Side-chain swaps in a minibinder against Nicrophorus vespilloides EEF2KMT

A tyrosine on a β-strand, offering both an aromatic face and a hydroxyl group, marked the binding site on protein-lysine N-methyltransferase EEF2KMT isoform X1 from Nicrophorus vespilloides. The target sequence may represent only one domain. All structures and binding outcomes here came from computation, not experiment.

Target sequence: MCDKQLEVIKKQFFCGVPVTEIDWKDFLEHLSWEDQELFIQQTVDSSDNILHPLRVSYQKAFVKYVLDRLGTSEAVHDVVYNAFGRLVATPNTGDSFKHYRVSEQLNLILKENANFISEGTTGLCTWQAGIALAEWCVQNQEIFKGKTLHLAQKLRKS

Starting 91-residue binder: EDLLEDLKRLAESIASKLKDNSKIEIIIQHGSSTTKIEIKHKDGVATIKVHRKHGDKSDSYRKTFPASDKKEFLRKALDFILKIIIEALNN

Structure prediction before any mutation:
């Protein structure tokens, strides 16, 4: 199993990237039976997701996508089916969370109100957020440029 | 490489919460320390409540900023959150 690609997929899962937009590449095509367990344990069954769960409907879509891509049932680990069954049985209510892991030591968790944001909605998000981020970067260039360079250097060492 | 993308996604999530009564709740986990931030925008004022915990010690404080519209609120909220992130990275 490619550990680099696993970490990319995990970061995208935890921050709620739409499942079809996750950078899977050929990860699921090469995911062995044993590695399916590790994959589920590090995503939907992870302690981070148990303590601060992502939206249940998103998690269901994620596991369903994985099941659909793993193909025949003879090759699919029980843990994947068990995770899907648990999520199907879980009400899609309550607050949910998205996670932005900056480093091994720094994790940012954004709480989302229950039933507030529909999946795949809302022209509001991407366009206005992009404008806001661009304005923020312009207004804070000195602080942002220095810290971005430092963090980029950290990422290149790994 | 991934930092700009992470910040973009965070900003997108924050902006999506601004369509109604704006309240932003963030948990920052750094090592054994946890900082919970609640940022609320009402009546032209951004109110920020911070609760920090490290080991057995905890404290809370509150700040307010003028923010006449949602764009200014988003700018000030992101600026505050980033300052907390930078402080965490330097420790």
């Amino acid at each position: 199993m490619c550990d680099k690609q696993l970490e990319v997929i995990k970061k995208q899962f935890f921050c709620g990237v739409p499942v079809t937009e996750i950078d899977w590449k050929d990860f699921l095509e090469h995911l062995s039976w044993e590695d399916q367990e590790l994959f589920i344990q590090q995503t939907v069954d992870s302690s981070d997701n148990i303590l601060h769960p992502l939206r249940v409907s998103y998690q269901k879509a994620f596991v369903k996508y994985v099941l659909d891509r793993l193909g025949t049932s003879e090759a699919v680990h029980d843990v994947v089916y068990n995770a899907f069954g648990r999520l199907v049985a879980t009400p899609n209510t309550g607050d949910s969370f998205k996670h932005y892991r900056v480093s091994e030591q720094l994790n940012l968790i954004l709480k989302e109100n229950a039933n507030f944001i529909s999946e795949g909605t809302t022209g509001l998000c991407t366009w206005q957020a992009g404008i806001a981020l661009a304005e923020w970067c312009v207004q804070n260039q000195e602080i942002f440029k220095g810290k971005t360079l430092h963090l980029a250097q950290k990422l290149r060492k790994s | 490489e991934d930092l700009l993308e992470d910040l973009k996604r965070l900003a997108e999530s924050i902006a999506s919460k601004l369509k109604d009564n704006s309240k932003i709740e963030i948990i920052i986990q750094h090592g054994s320390s946890t900082t919970k931030i609640e940022i609320k925008h009402k009546d032209g004022v951004a109110t920020i409540k911070v609760h920090r915990k490290h080991g057995d010690k905890s404290d809370s404080y509150r700040k307010t900023f003028p923010a006449s519209d949602k764009k200014e609120f988003l700018r000030k909220a992101l600026d505050f959150i980033l300052k907390i992130i930078i402080e965490a990275l330097n420790n």

In the starting model, the binder's first helix lay against that tyrosine, target Tyr100, while its first strand paired with the target backbone from Gln105 to Lys111. Each mutant was compared with the parent sequence, the best design up to that point.

(1) Leu10Phe ranked better and was carried forward. In the binder's first helix, both side chains packed against target Tyr100 and Leu108, but the larger aromatic ring probably filled this hydrophobic patch more fully. The pose also shifted, bringing binder Leu74 against target Ala129.

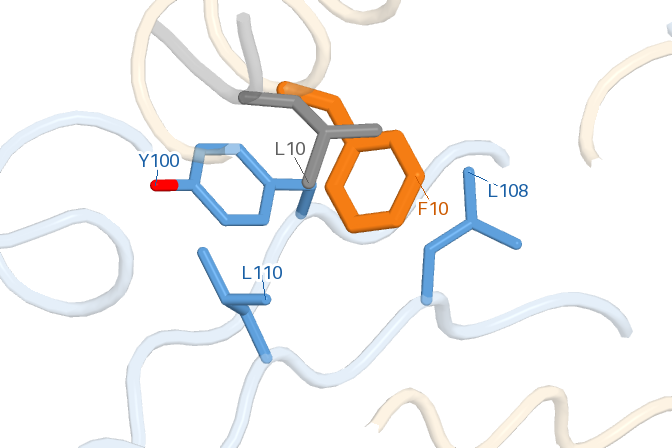
Leu10Phe beside target Tyr100, Leu108 and Leu110, with the old side chain gray, the new one orange and target residues blue. Each close-up shows one of several predicted models, with close polar atoms joined by dashes; some don't hold up in repeat predictions, and the text doesn't count them.

(2) Ala11Tyr left computed binding about level and was not kept. The small first-helix alanine had rested on target Leu133, whereas tyrosine found no steady partner. The binder shifted, perhaps to accommodate the ring, and its Leu74 left target Ala129.

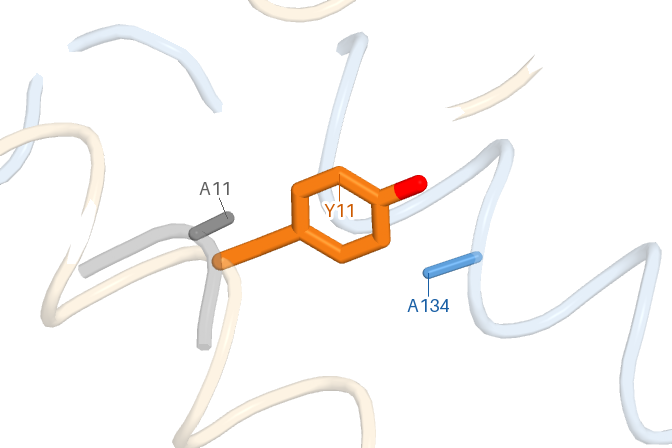
Ala11Tyr near target Ala134, with the old binder laid onto the new pose.

(3) With Ile24Phe, computed binding went down, and the swap was dropped. This first-strand position went from grazing target Leu110 to packing on Phe116. As the pose shifted, binder Leu3 and Leu7 reached target Trp136, and binder Ile86 reached Ala152. However, binder Leu3, Asp6 and Arg9 lost their contacts with target Val102, Lys11 and Tyr100, respectively, suggesting that the new aromatic contact cost the first helix its seating.

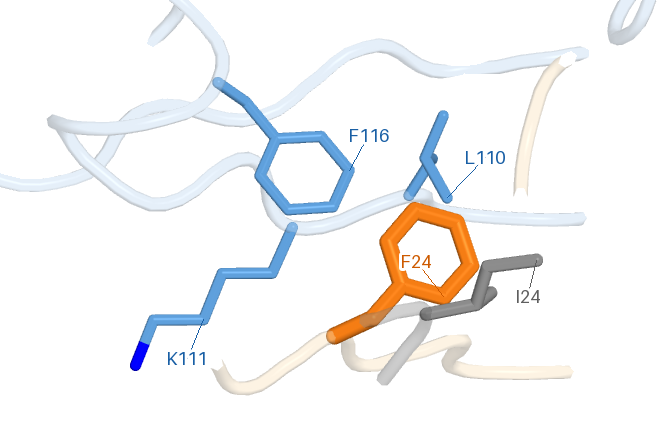
Ile24Phe with target Leu110, Lys111 and Phe116.

(4) Leu89Val was computed to be favorable and joined the parent sequence. Near the end of the second helix, valine retained leucine's contact with target Leu106, while the pose shifted and binder Leu74 lost target Ala129. A shorter hydrophobic side chain may have let the helix settle more comfortably, although the contacts did not explain the gain.

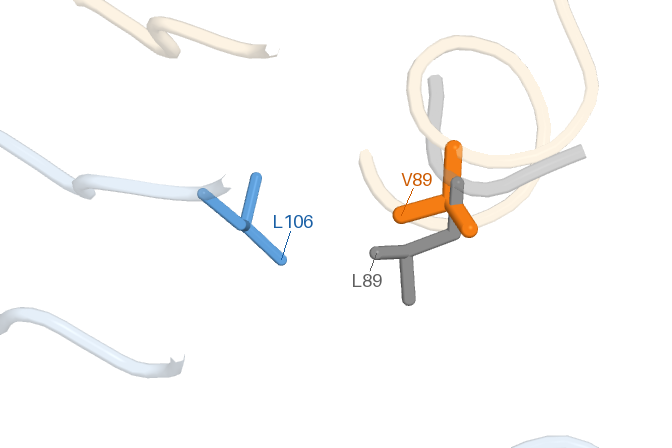
Leu89Val against target Leu106, with the old binder laid onto the new pose.

(5) Glu12Thr ranked about the same and was set aside. The first-helix glutamate had only brushed target Thr126 and Ala129, and threonine likewise skimmed Leu133. Elsewhere, binder Leu3 gained target Leu151 and binder Ile27 gained Phe97, while binder Ile86 lost Trp136.

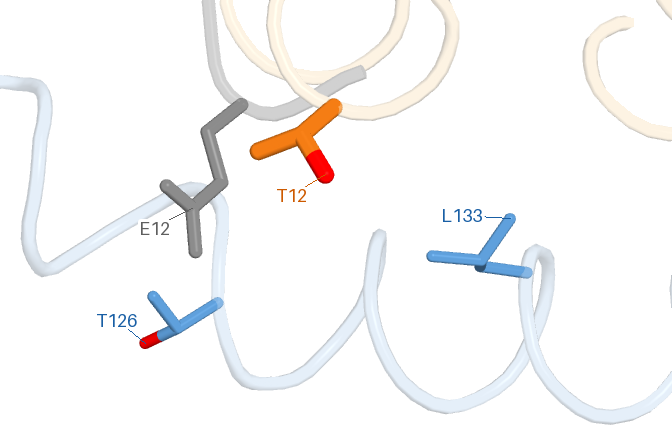
Glu12Thr near target Thr126 and Leu133.

(6) Together, Leu3Glu and Arg9Ser made no appreciable difference to computed binding, and neither was retained. Despite a shifted pose, binder position 3 still met target Val102 and position 9 still met Tyr100. These first-helix contacts apparently tolerated quite different charges and sizes.

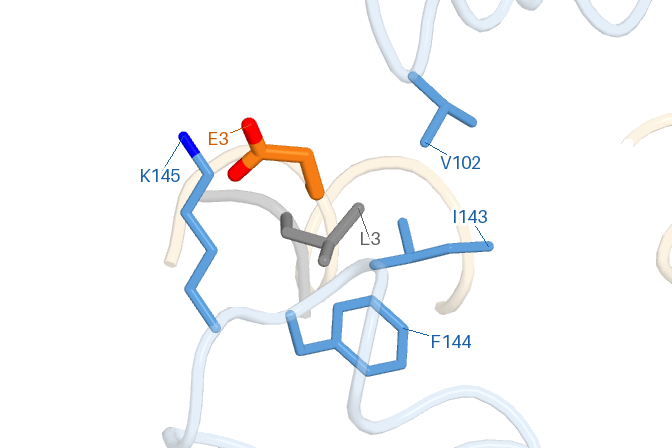
Leu3Glu with target Val102, Ile143, Phe144 and Lys145.

(7) Computed binding went up with Asp6Val and Lys17Arg, and both first-helix swaps entered the parent sequence. Valine gave up aspartate's salt bridge to target Lys11 but still packed against that residue and also reached Tyr100. Arginine kept lysine's contact with target Phe116 and exchanged Leu110 for Glu112. Extra nonpolar cover on the tyrosine and a guanidinium group near an acid were both plausible benefits, but neither swap was tested alone.

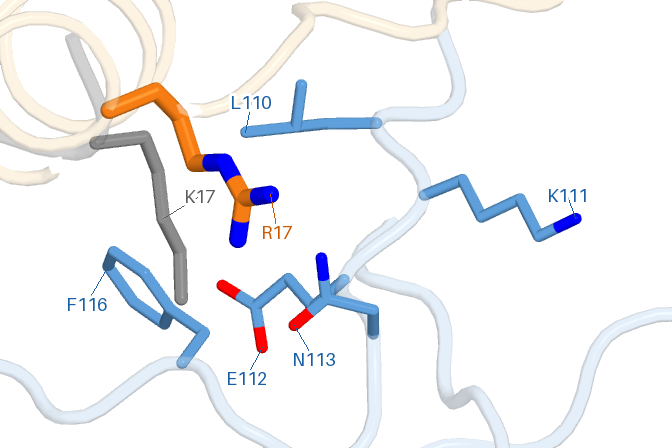
Lys17Arg with target Leu110, Lys111, Glu112, Asn113 and Phe116.

(8) Glu12Thr, made in the updated parent sequence, was again computed to be neutral and was not adopted. Glutamate had packed against target Thr126, which the shorter threonine scarcely reached. That contact seemed to contribute little.

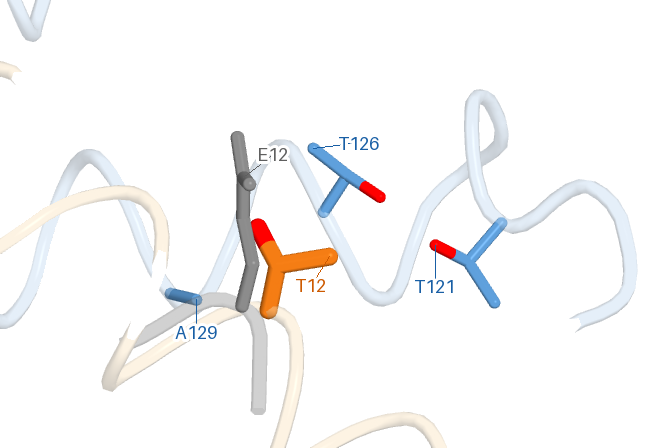
Glu12Thr with target Thr121, Thr126 and Ala129.

(9) Pairing Glu12Thr with Ile85Val gave much the same rank, so the parent sequence stood. Binder position 12 lost steady contact with the target. In the second helix, valine still packed on target Leu108, suggesting that a slightly smaller branched side chain sufficed there.

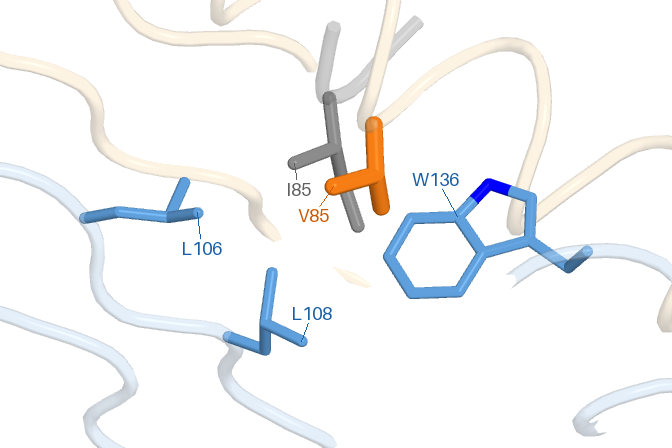
Ile85Val with target Leu106, Leu108 and Trp136.

(10) For Asp2Met, computed binding held steady, and the swap was discarded. At the start of the first helix, methionine packed against target Val8 and Lys11, which aspartate had only grazed, while binder Glu12 lost target Thr126. Added nonpolar contact so near the chain end apparently offered little.

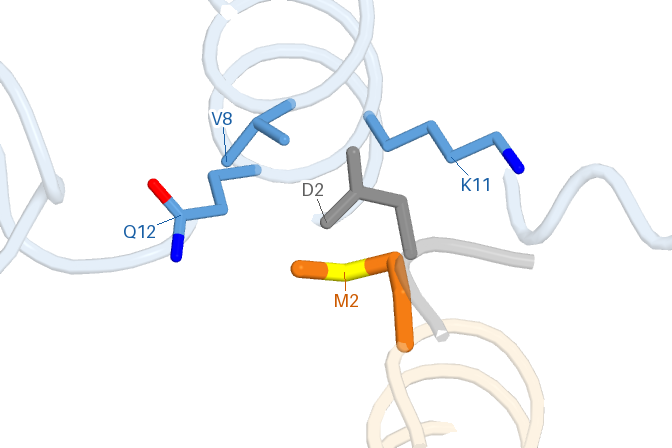
Asp2Met with target Val8, Lys11 and Gln12.

(11) The combination of Leu3Trp and Ile28Val ranked alongside the parent sequence and did not replace it. Tryptophan left target Val102 for Phe144, while binder Leu7 took over Val102 and binder Val6 reached Arg101. On the first strand, valine preserved the contact with target Leu108. The packing appeared to have been redistributed without net benefit.

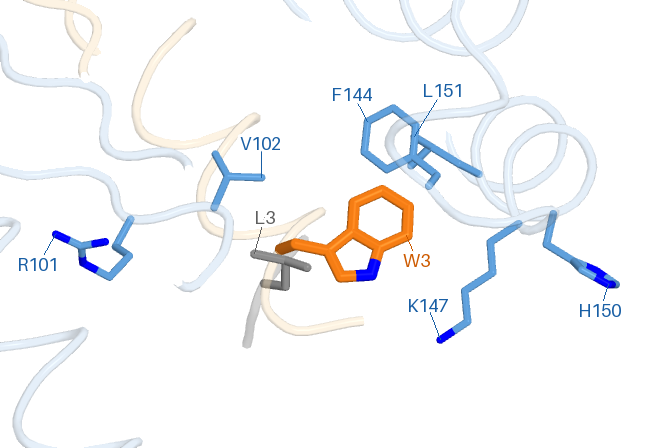
Leu3Trp among target Arg101, Val102, Phe144, Lys147, His150 and Leu151.

(12) Ser13Ala had little effect on computed binding and was not carried forward. The first-helix serine had hydrogen-bonded to target Tyr100, whereas alanine lightly touched Tyr100 and Leu110. Binder Glu12 also lost target Thr126. The hydrogen bond may have done little more than repay the cost of removing water from its partners.

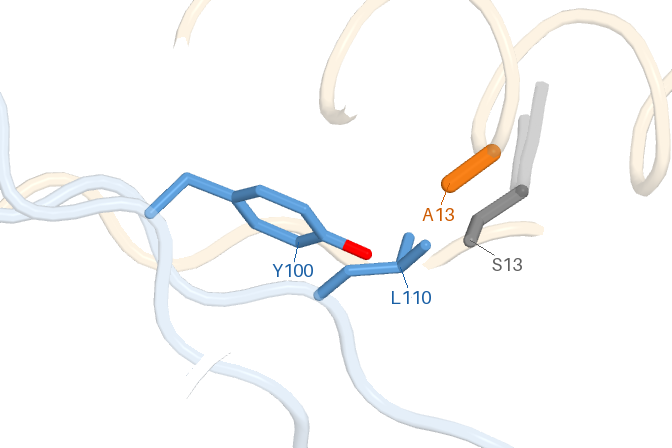
Ser13Ala beside target Tyr100 and Leu110.

(13) Arg17Thr was computed to be neither favorable nor unfavorable, and arginine stayed. Threonine kept target Phe116 but lost Glu112, while binder Asn21 and Ile24 gained packing on target Phe116 and Leu110, respectively. A positive charge thus seemed dispensable here. This hinted that Val6 mattered more in mutant 7, although the new contacts could have masked a loss.

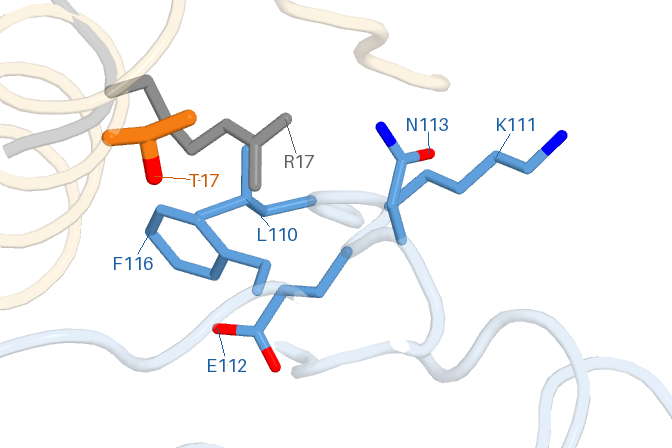
Arg17Thr with target Leu110, Lys111, Glu112, Asn113 and Phe116.

(14) Lys8Ala combined with Ser13Ala left the ranking essentially unchanged, and both were dropped. In the first helix, position 8 only brushed target Leu133 as either residue. Removing the hydrogen bond from binder Ser13 to target Tyr100 again carried no evident cost.

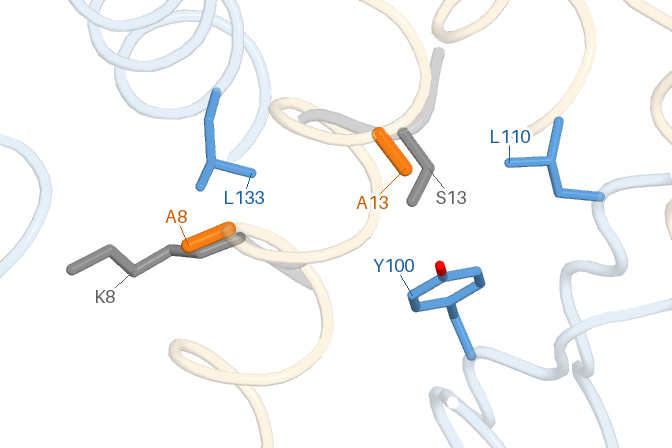
Ser13Ala and Lys8Ala with target Tyr100, Leu110 and Leu133.

(15) Computed binding was about the same with Leu82Trp, which was not kept. Both second-helix side chains packed on target Trp136. The larger ring gained no further steady partner, suggesting room for bulk but no reward for it.

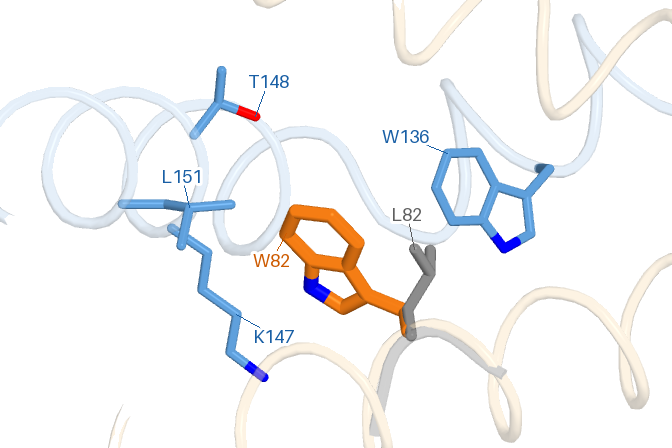
Leu82Trp with target Trp136, Lys147, Thr148 and Leu151, with the old binder laid onto the new pose.

(16) The mutant carrying Leu7Asn and Ile85Trp ranked worse and was rejected. In the first helix, polar asparagine all but lost leucine's packing on target Leu133. In the second, tryptophan kept target Leu108 and extended to Leu133 and Ala134, with the binder in a different pose. Lost hydrophobic contact, crowding by the ring, or both could have been responsible.

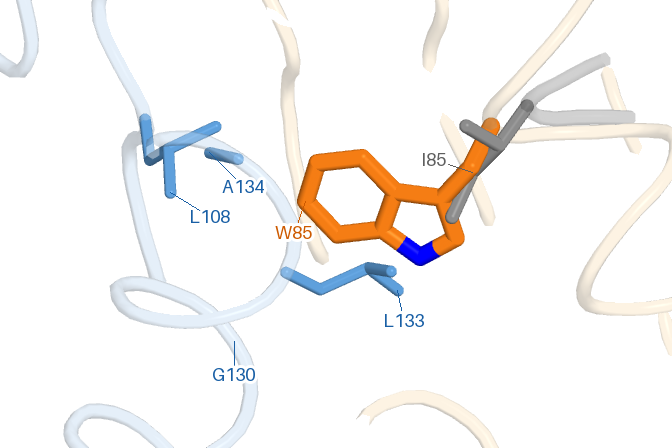
Ile85Trp with target Leu108, Gly130, Leu133 and Ala134, with the old binder laid onto the new pose.

(17) Asn90Ala proved neutral for computed binding and was left out. Alanine, at the end of the second helix, lost the hydrogen bond to target Lys147 and had no steady contact. The pose shifted, separating binder Glu12 from target Thr126 and binder Ile86 from Trp136. None of these contacts appeared essential.

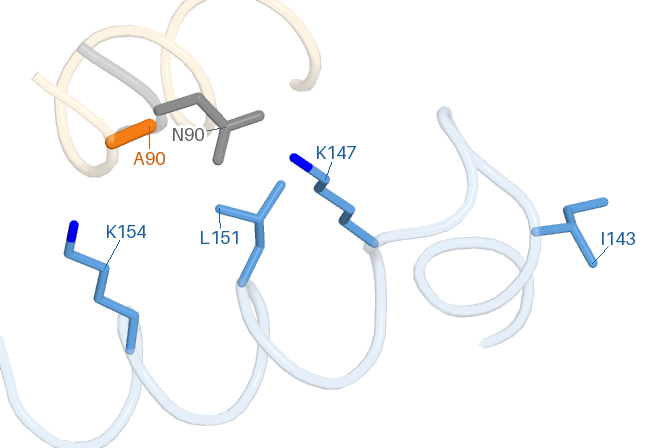
Asn90Ala with target Ile143, Lys147, Leu151 and Lys154.

(18) Leu82Asn ranked level with the parent sequence, which was retained. Asparagine still packed on target Trp136 and added hydrogen bonds to Gln139 and Asn140. Binder Leu7 reached target Asn140, and binder Phe10 and Ala11 reached Trp136, while binder Glu12 and Ile86 lost Thr126 and Trp136, respectively. With leucine, tryptophan and asparagine ranking alike, position 82 seemed permissive.

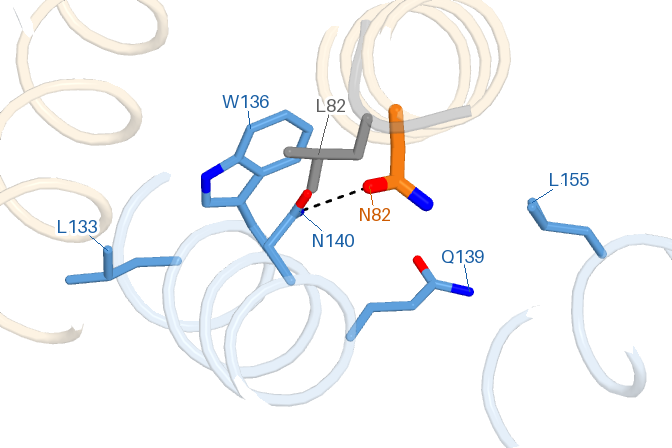
Leu82Asn with target Leu133, Trp136, Gln139, Asn140 and Leu155.

The best design was mutant 7, carrying Asp6Val, Leu10Phe, Lys17Arg and Leu89Val. It ranked far better than the starting binder, and its interface was predicted with confidence.

Final binder: EDLLEVLKRFAESIASRLKDNSKIEIIIQHGSSTTKIEIKHKDGVATIKVHRKHGDKSDSYRKTFPASDKKEFLRKALDFILKIIIEAVNN

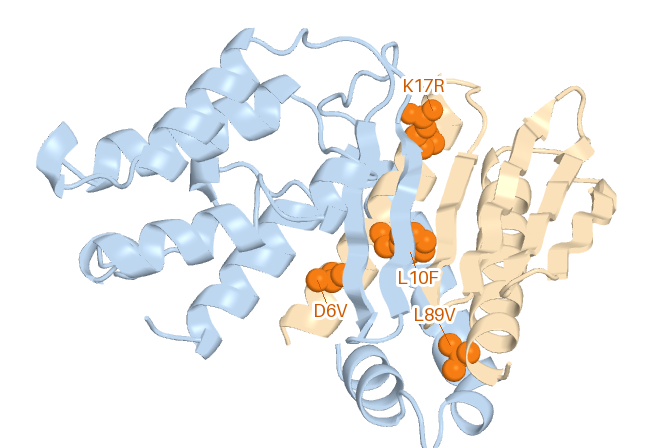
The final complex, with the target pale blue, the binder pale orange and side chains differing from the start as orange spheres.

Overall, the predictions favored an edge strand flanked by well-fitted hydrophobic packing. Binder Glu25, Ile27, Gln29 and Gly31 paired through their backbones with target Lys111, Ile109, Asn107 and Gln105, and Glu25 added a salt bridge. The individually supported preferences were phenylalanine at binder position 10, against target Tyr100 and Leu108, and compact valine at 89, against Leu106. Valine at 6, by target Lys11 and Tyr100, and arginine at 17, by Glu112 and Phe116, were favored as a pair, although threonine also served at 17. Branched aliphatic residues at binder positions 28 and 85 covered target Leu108.

Binder positions 2, 3, 8, 9, 11, 12, 13, 82 and 90 tolerated the swaps tried, and neither added bulk nor extra hydrogen bonds there raised predicted binding. The predictions argued against phenylalanine at 24 and against combining asparagine at 7 with tryptophan at 85, both of which moved the binder on its site.